Antibody variants against the sulfurtransferase subunit TusB

The surface that this antibody covered on TusB, a bacterial sulfurtransferase complex subunit, centered on beta strands flanked by loops and helices. It offered exposed backbone, a mixture of acidic and basic side chains, and some nonpolar patches. Every structure and outcome here reflects a computer model's view of that interface, and none was measured in a laboratory.

The target sequence was: MSNLYLVDKIYGQNGLKIAQSDPDAKVVLIQDGVYLDASALAAKGAKVYAVAPDVERRGLSGKLSGSVEIIDYDQLVDLIVANKVINFA

The starting antibody Fv was: VH: QVQLVQSGAEVKKPGASVKVSCKAFGYNFLYGYLHWVRQAPGQGLEWVGWINPYNGRTNYAQKFQGRVTMTRDTSISTAYMELSRLRSDDTAVYYCARLIRYLHNEVIWGQGTMVTVSS VL: DIQMTQSPSSVSASVGDRVTIACRASESRSSDLNWYQQRPGKAPQLLIYAASRLASGVPSRFSGSGSGTDFTLTINSLQPEDFATYYCQQDYMHRWTFGGGTKLEIK

The predicted pose of the binder on its target:
Amino acid sequence: MSNLYLVDKIYGQNGLKIAQSDPDAKVVLIQDGVYLDASALAAKGAKVYAVAPDVERRGLSGKLSGSVEIIDYDQLVDLIVANKVINFA
Amino acid sequence: QVQLVQSGAEVKKPGASVKVSCKAFGYNFLYGYLHWVRQAPGQGLEWVGWINPYNGRTNYAQKFQGRVTMTRDTSISTAYMELSRLRSDDTAVYYCARLIRYLHNEVIWGQGTMVTVSS
Amino acid sequence: DIQMTQSPSSVSASVGDRVTIACRASESRSSDLNWYQQRPGKAPQLLIYAASRLASGVPSRFSGSGSGTDFTLTINSLQPEDFATYYCQQDYMHRWTFGGGTKLEIK
Repeated sequence: MSNLYLVDKIYGQNGLKIAQSDPDAKVVLIQDGVYLDASALAAKGAKVYAVAPDVERRGLSGKLSGSVEIIDYDQLVDLIVANKVINFA
Repeated sequence: QVQLVQSGAEVKKPGASVKVSCKAFGYNFLYGYLHWVRQAPGQGLEWVGWINPYNGRTNYAQKFQGRVTMTRDTSISTAYMELSRLRSDDTAVYYCARLIRYLHNEVIWGQGTMVTVSS
Repeated sequence: DIQMTQSPSSVSASVGDRVTIACRASESRSSDLNWYQQRPGKAPQLLIYAASRLASGVPSRFSGSGSGTDFTLTINSLQPEDFATYYCQQDYMHRWTFGGGTKLEIK
């Protein structure tokens, strides 16, 4: 069972730092967390997700790295149920 | 019902190109990567790459870099894989596949498209 | 880039036998290792995810174990429908790597 880090802007940089030492990390960028740069984690093998409404509301639809997977709320619920959630939002 | 439906079999000569399509039904095409995997007759599975349908970005296996182009048309929920400068060892069934449920890592696969490259 | 080495490449067994298939990753990346079953002429089907978790509808005679670089699939009490080819697969950075496959044939 992997850790799923929920990352908003205010506390999310701490979450990203902790996730760097987790070889099975999954990171979901939510709300203003979609502005954070998680590319270093993705390059190290973390799975990085962003929630489509939060991306679209902020005008970021074409601006995120291709290594960030765009998901809807139903997919987010699946991730939350399947993993151990660590909340940095 | 959720499914991926691929275009029909193709016969090509060496040096030609082939473009295989994969149309999604019953699922939101934009969310999640769509992968392409091939299998030569009697051989194992070989990953070709993925496309992110949301933004069109791609990631290819090194073996195919420079010969494969993956695209999509979001208006018809369809992904495409084009392989150029075909060789006889590109003869394979080409599958599209995508993660459908993140809860149990459930992946759905297209029915496969046989591409035969012969002189 | 991870390479997956799968052994044996084929095995011949009888109904009721226990079979173990091994998969070794060239590097230790994560426990995101999957096992697929493929029947002739069909697309692969997920059998095991996260190294040891059964996919929906998969009988309990299938089990997966291992971590790091060494993983196994075990089939207890083979049934006629289990004669197929089995692949391990690692999903690392959304890049998929498959083992070479193990063909399980009826003796």

Antibody residues carry the prefix H: for the heavy chain or L: for the light chain, and residues without a prefix belong to TusB. Numbering runs sequentially along each chain and follows no antibody scheme.

We begin in the second heavy-chain binding loop, CDR-H2, where H:Y54Q brought a large predicted loss against the starting design. H:Tyr54 had hydrogen bonded to Glu56 and Ser61 while resting against both of them and Ile70. With glutamine, the antibody could not be placed reliably. Glutamine can form hydrogen bonds too, so the missing ingredient may have been the reach and flat surface of the ring.

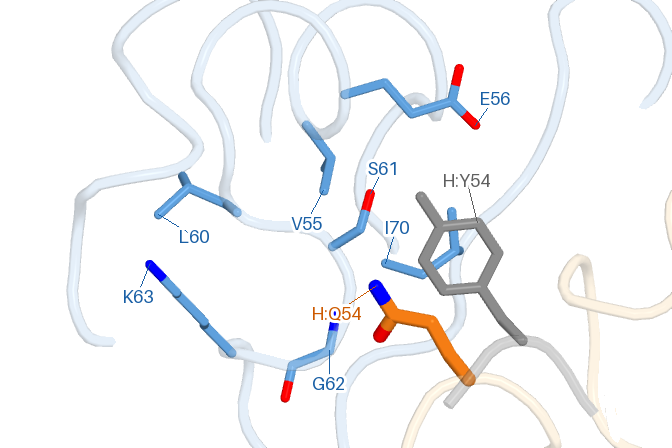
H:Y54Q is shown with the old side chain in gray, the new one in orange, and target residues including Glu56, Ser61 and Ile70 in blue. Throughout, dashed lines are the polar contacts of just the one model drawn; the discussion ignores those that don't recur across predictions.

At the same position, H:Y54G ranked lower than the start. Glycine removed both the ring and its hydroxyl, and the modelled pose was again uncertain. This supported a role for tyrosine, although the contacts did not explain why glycine cost less than glutamine.

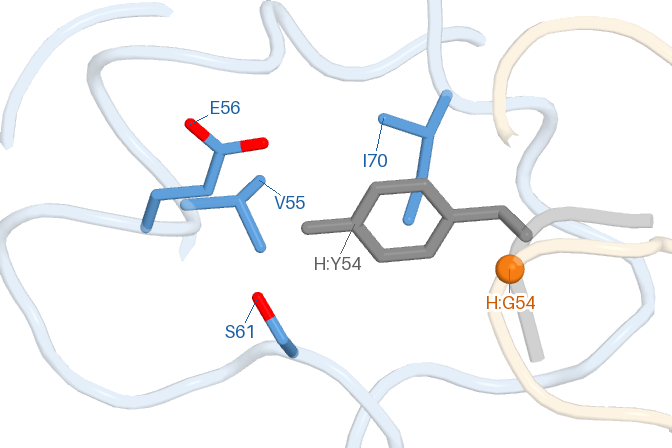
H:Y54G is shown beside Val55, Glu56, Ser61 and Ile70.

Over in CDR-H3, H:Y102L underperformed the start in silico by a wide margin. H:Tyr102 had lain against Tyr49, Glu69, Gln75 and Leu79, with a hydrogen bond to Glu69 and another from its backbone to Asp78. The leucine variant gave no dependable arrangement. Presumably this partly polar patch needed more than a hydrophobic side chain could supply.

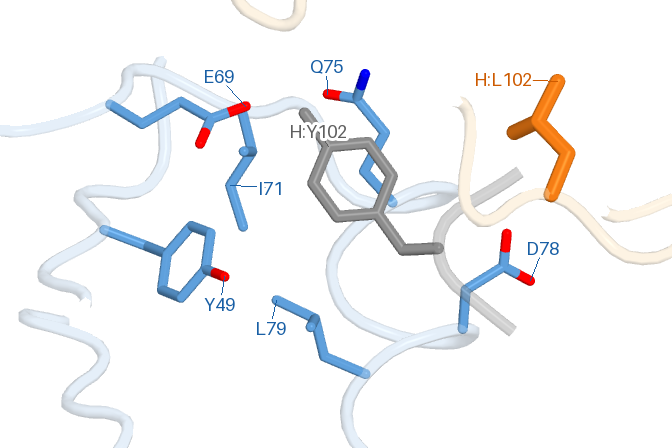
H:Y102L is laid onto the earlier design's pose, among Tyr49, Glu69, Gln75 and Leu79.

The next mutation, H:G32N in CDR-H1, was a predicted loss. H:Gly32 had shared a backbone-to-backbone hydrogen bond with Ile70. Asparagine kept it and added bonds to Glu69 and Gln75, and CDR-H3 picked up contacts as well. However, H:Tyr31 lost its contacts with Ile71 and Gln75, and H:Tyr54 lost its bond to Glu56. Making room for a side chain here seems to have disturbed more valuable interactions.

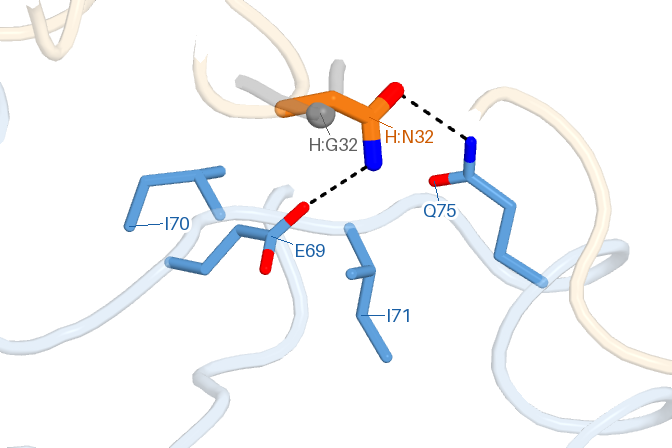
H:G32N is shown with Glu69, Ile70, Ile71 and Gln75.

One residue earlier, H:Y31G ranked below the start. The tyrosine had spread across Ala52, Ile70, Ile71 and Asp72, whereas glycine retained only the hydrogen bond from its backbone to Gln75. The likely cost was the loss of an aromatic cover over a largely nonpolar patch.

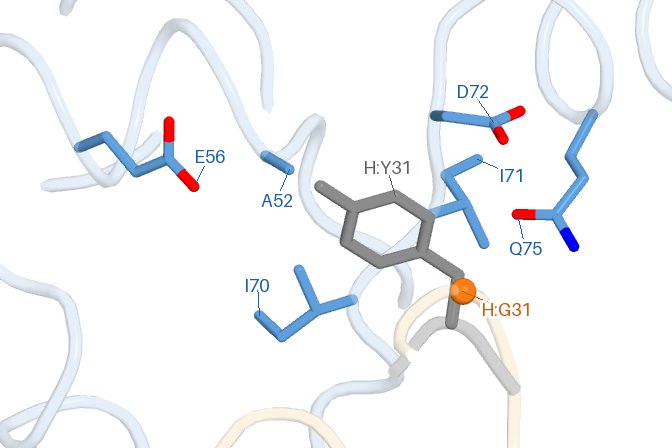
H:Y31G is shown near Ala52, Ile70, Ile71, Asp72 and Gln75.

Back in CDR-H2, H:N52F produced a large predicted loss. H:Asn52 had only grazed Gly66 and Val68, yet with phenylalanine there was no trustworthy pose. Perhaps the ring was too bulky to fit so close to the target's backbone. A residue with little contact does not necessarily have free space around it.

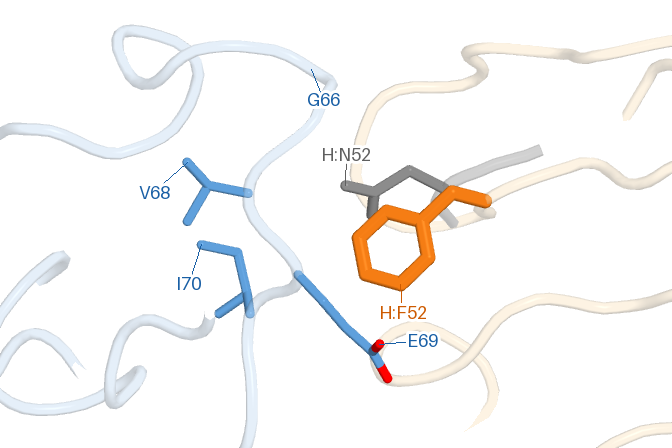
H:N52F is shown next to Gly66, Val68, Glu69 and Ile70.

With H:Y31E, the design ranked far lower than the start. The tyrosine's ring was gone from Ala52, Ile70, Ile71 and Asp72, and the complex was too uncertain for new contacts to be read. Glutamate would bring a negative charge near both Asp72 and the isoleucines, which may be why it fared worse than glycine.

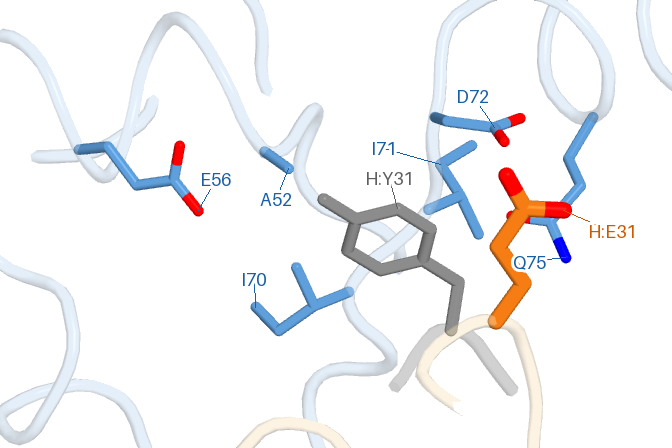
H:Y31E is laid onto the earlier design's pose, beside Ala52, Glu56, Ile70, Ile71 and Asp72.

On the light chain, L:M93G in CDR-L3 outperformed the start in silico. Methionine had leaned on Ala43 and Gly45, while glycine formed a backbone-to-backbone hydrogen bond with Gly45. Nearby, L:Asp32 gained a salt bridge to Lys26, L:Asp91 settled against Lys47, and L:His94 against Glu69. Shedding the side chain probably let the loop fit the target more closely. This variant became the best design so far, and its mutation was carried forward.

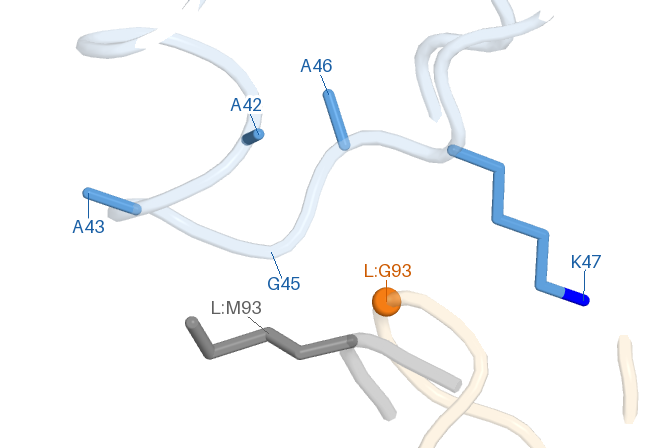
L:M93G is shown with Ala42, Ala43, Gly45, Ala46 and Lys47.

On that background, the pair L:S30K/L:G93W gave a predicted loss. In CDR-L1, lysine exchanged the serine's hydrogen bond to Asp24 for simple contact, without forming a salt bridge. Tryptophan covered Ala42, Ala43 and Gly45 and bonded to the backbone of Ala42, but gave up the bond to Gly45. Also lost were the Lys26 salt bridge, the packing of L:Asp91 against Lys47, and a bond from L:Tyr92 to the Lys44 backbone. Bulk may have displaced CDR-L3, but the effects of the two mutations could not be separated.

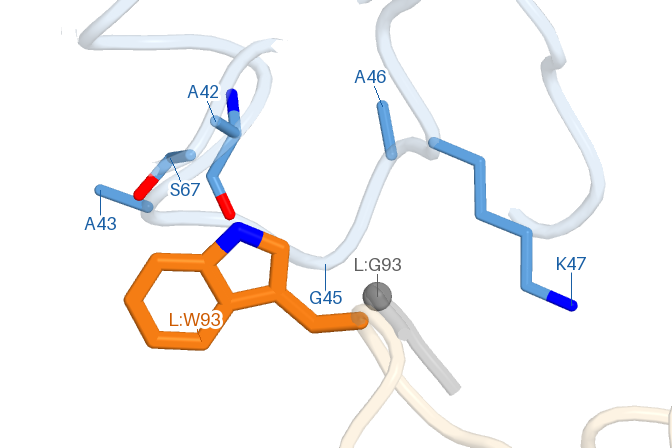
L:G93W is shown near Ala42, Ala43, Gly45 and Lys47.

The single mutation L:H94Y ranked about level with the best design so far and was not kept. Histidine had touched Lys47, Tyr49 and Glu69 and hydrogen bonded to Glu69. Tyrosine preserved all of this except the Tyr49 contact, while L:Asp91 lost its packing against Lys47. Either polar ring apparently served at this CDR-L3 position.

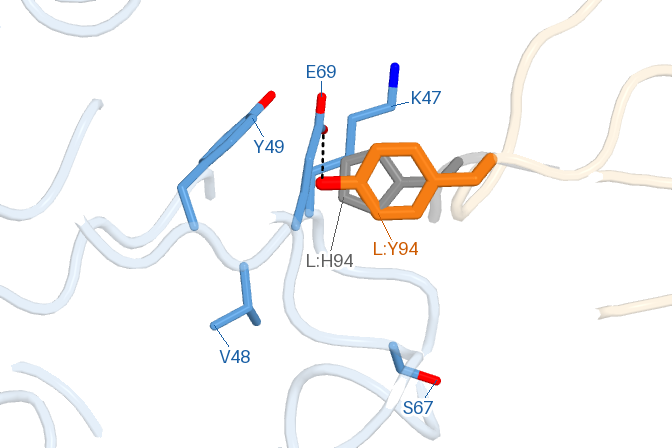
L:H94Y is shown alongside Lys47, Tyr49 and Glu69.

In CDR-H1, H:G32T underperformed heavily in silico. The backbone bond to Ile70 survived, and threonine now pressed against Glu69. Meanwhile, both H:Tyr102 and L:His94 lost their packing against that glutamate, as did L:Asp91 against Lys47. Taken with the asparagine variant, this suggested that a side chain at this position gained its own contacts at the expense of its neighbors.

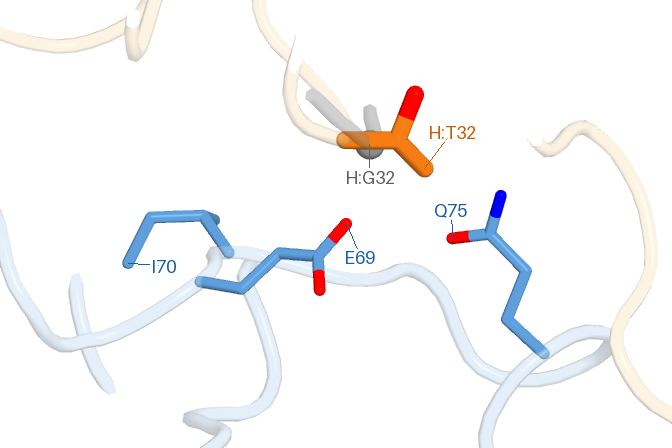
H:G32T is shown with Glu69, Ile70 and Gln75.

A charge reversal in CDR-H2, H:R57E, ranked lower than the best design so far. Arginine had hydrogen bonded to the backbone of Gly62 and Leu64 and rested on Gly66, while glutamate merely brushed Gly66 and Ser67. The lost bonds need not have been the whole reason, since a negative side chain may itself be unwelcome near a loop that presents carbonyl oxygens.

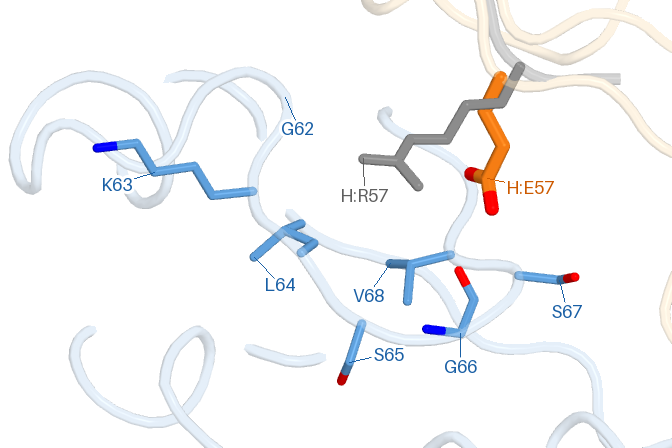
H:R57E is shown beside Gly62, Leu64, Gly66 and Ser67.

Close by, H:N55Q delivered a predicted gain. Asparagine had scarcely reached Leu64. Glutamine, longer by one methylene group, hydrogen bonded to the backbone of Gly62, Lys63 and Leu64 and nestled against Gly62 and Leu64. The extra length apparently brought the same amide group within range of the target loop. The best design so far now carried both L:M93G and H:N55Q.

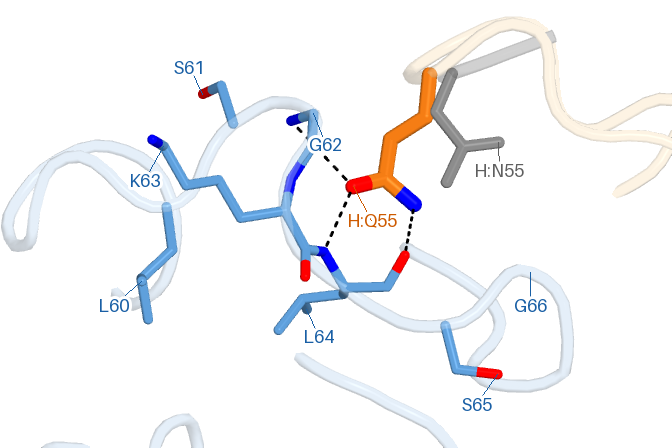
H:N55Q is shown along the target stretch from Leu60 to Gly66.

Adding a single methyl group with L:G93A led to a predicted loss. Alanine still touched Gly45 but lacked glycine's backbone hydrogen bond to it. L:His94 also lost a bond to the Val48 backbone, and packing disappeared between L:Asp91 and Lys47 and between H:Tyr102 and Ile71. Methionine, tryptophan and alanine had all lacked the Gly45 bond, so it may have depended on the close approach or backbone shape that glycine allows.

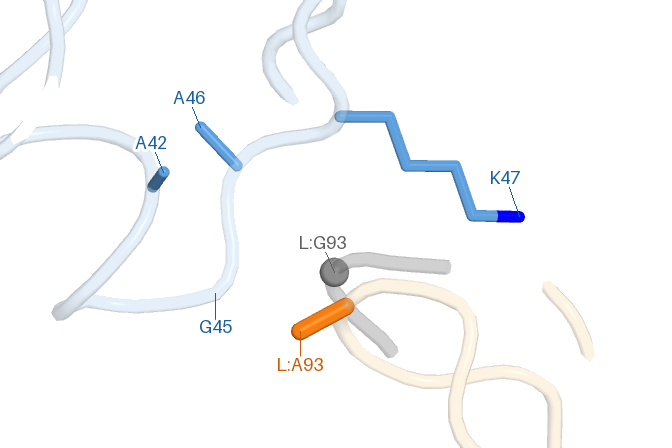
L:G93A is shown with Ala42, Gly45, Ala46 and Lys47.

The variant H:R57G/H:R101S replaced an arginine in each of CDR-H2 and CDR-H3, and it ranked higher than the best design so far. H:Gly57 gave up the bonds to Gly62 and Leu64 and hardly met Gly66. H:Ser101 lost the arginine's salt bridge to Asp78 and made no lasting contact. H:Gln55 also let go of Gly62, and H:Tyr33 lost a backbone bond to Glu69. In return, H:Asn52 bonded to the backbone of Gly66 and Val68, and H:Tyr31 regained contact with Ile70. Smaller residues may have let the heavy chain settle differently, though neither mutation could be credited alone. Both were carried forward.

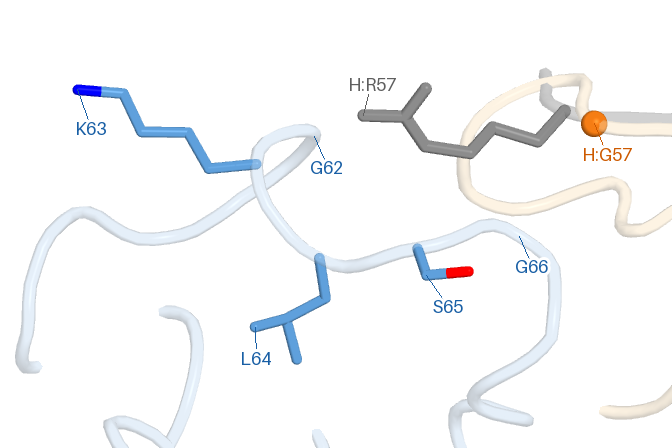
H:R57G is shown beside the target loop from Gly62 to Gly66.

In CDR-H3, H:Y102P caused a large predicted loss. Proline still met Tyr49, Gln75 and Leu79, but the tyrosine's packing and hydrogen bond with Glu69 were gone, and H:Leu103 slipped off Val81. Proline may also have strained the loop. Like leucine, it lacked the ring and hydroxyl that seemed to suit this site.

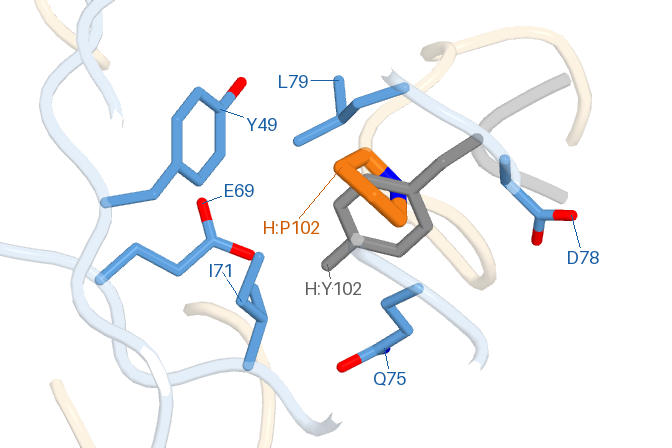
H:Y102P is shown among Tyr49, Glu69, Gln75 and Leu79.

The best design overall was therefore H:N55Q/H:R57G/H:R101S/L:M93G. It ranked far higher than the start, and its interface was predicted with confidence.

Its sequence was: VH: QVQLVQSGAEVKKPGASVKVSCKAFGYNFLYGYLHWVRQAPGQGLEWVGWINPYQGGTNYAQKFQGRVTMTRDTSISTAYMELSRLRSDDTAVYYCARLISYLHNEVIWGQGTMVTVSS VL: DIQMTQSPSSVSASVGDRVTIACRASESRSSDLNWYQQRPGKAPQLLIYAASRLASGVPSRFSGSGSGTDFTLTINSLQPEDFATYYCQQDYGHRWTFGGGTKLEIK

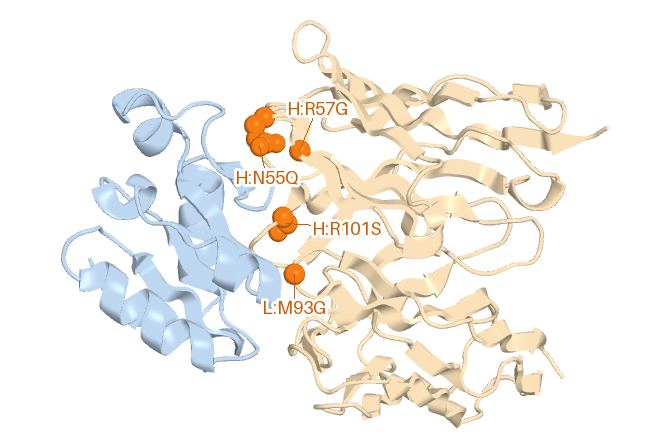
The whole final complex is shown with TusB in pale blue, the antibody in pale orange, and the side chains that differ from the start as orange spheres.

So what did this target want from a binder? The predictions favored tyrosines at the core of the heavy-chain interface: H:Tyr31 over Ala52 and Ile70 to Asp72, H:Tyr54 at Glu56, Ser61 and Ile70, and H:Tyr102 among Tyr49, Glu69, Gln75 and Leu79. Every replacement tried at these positions ranked lower. They also favored bonding to the target's exposed backbone, through glycines where the chains came close, H:Gly32 at Ile70 and L:Gly93 at Gly45, and through amides of suitable length, H:Asn52 at Gly66 and Val68 and H:Gln55 at Leu64.

Around that core, L:His94 could be exchanged for tyrosine, with either ring bonding to Glu69. L:Asp32 and L:Asp91 paired with Lys47, and H:Leu103 covered Val81 and Ala82, although those positions were never varied. Small residues were preferred as a pair, H:Gly57 with H:Ser101, even at the price of a salt bridge. The predictions argued against side chains in place of H:Gly32 or L:Gly93, a bulky ring in place of H:Asn52, and glutamate at heavy-chain positions 31 or 57. Above all, they favored a good fit across the whole interface over extra contacts at any one residue.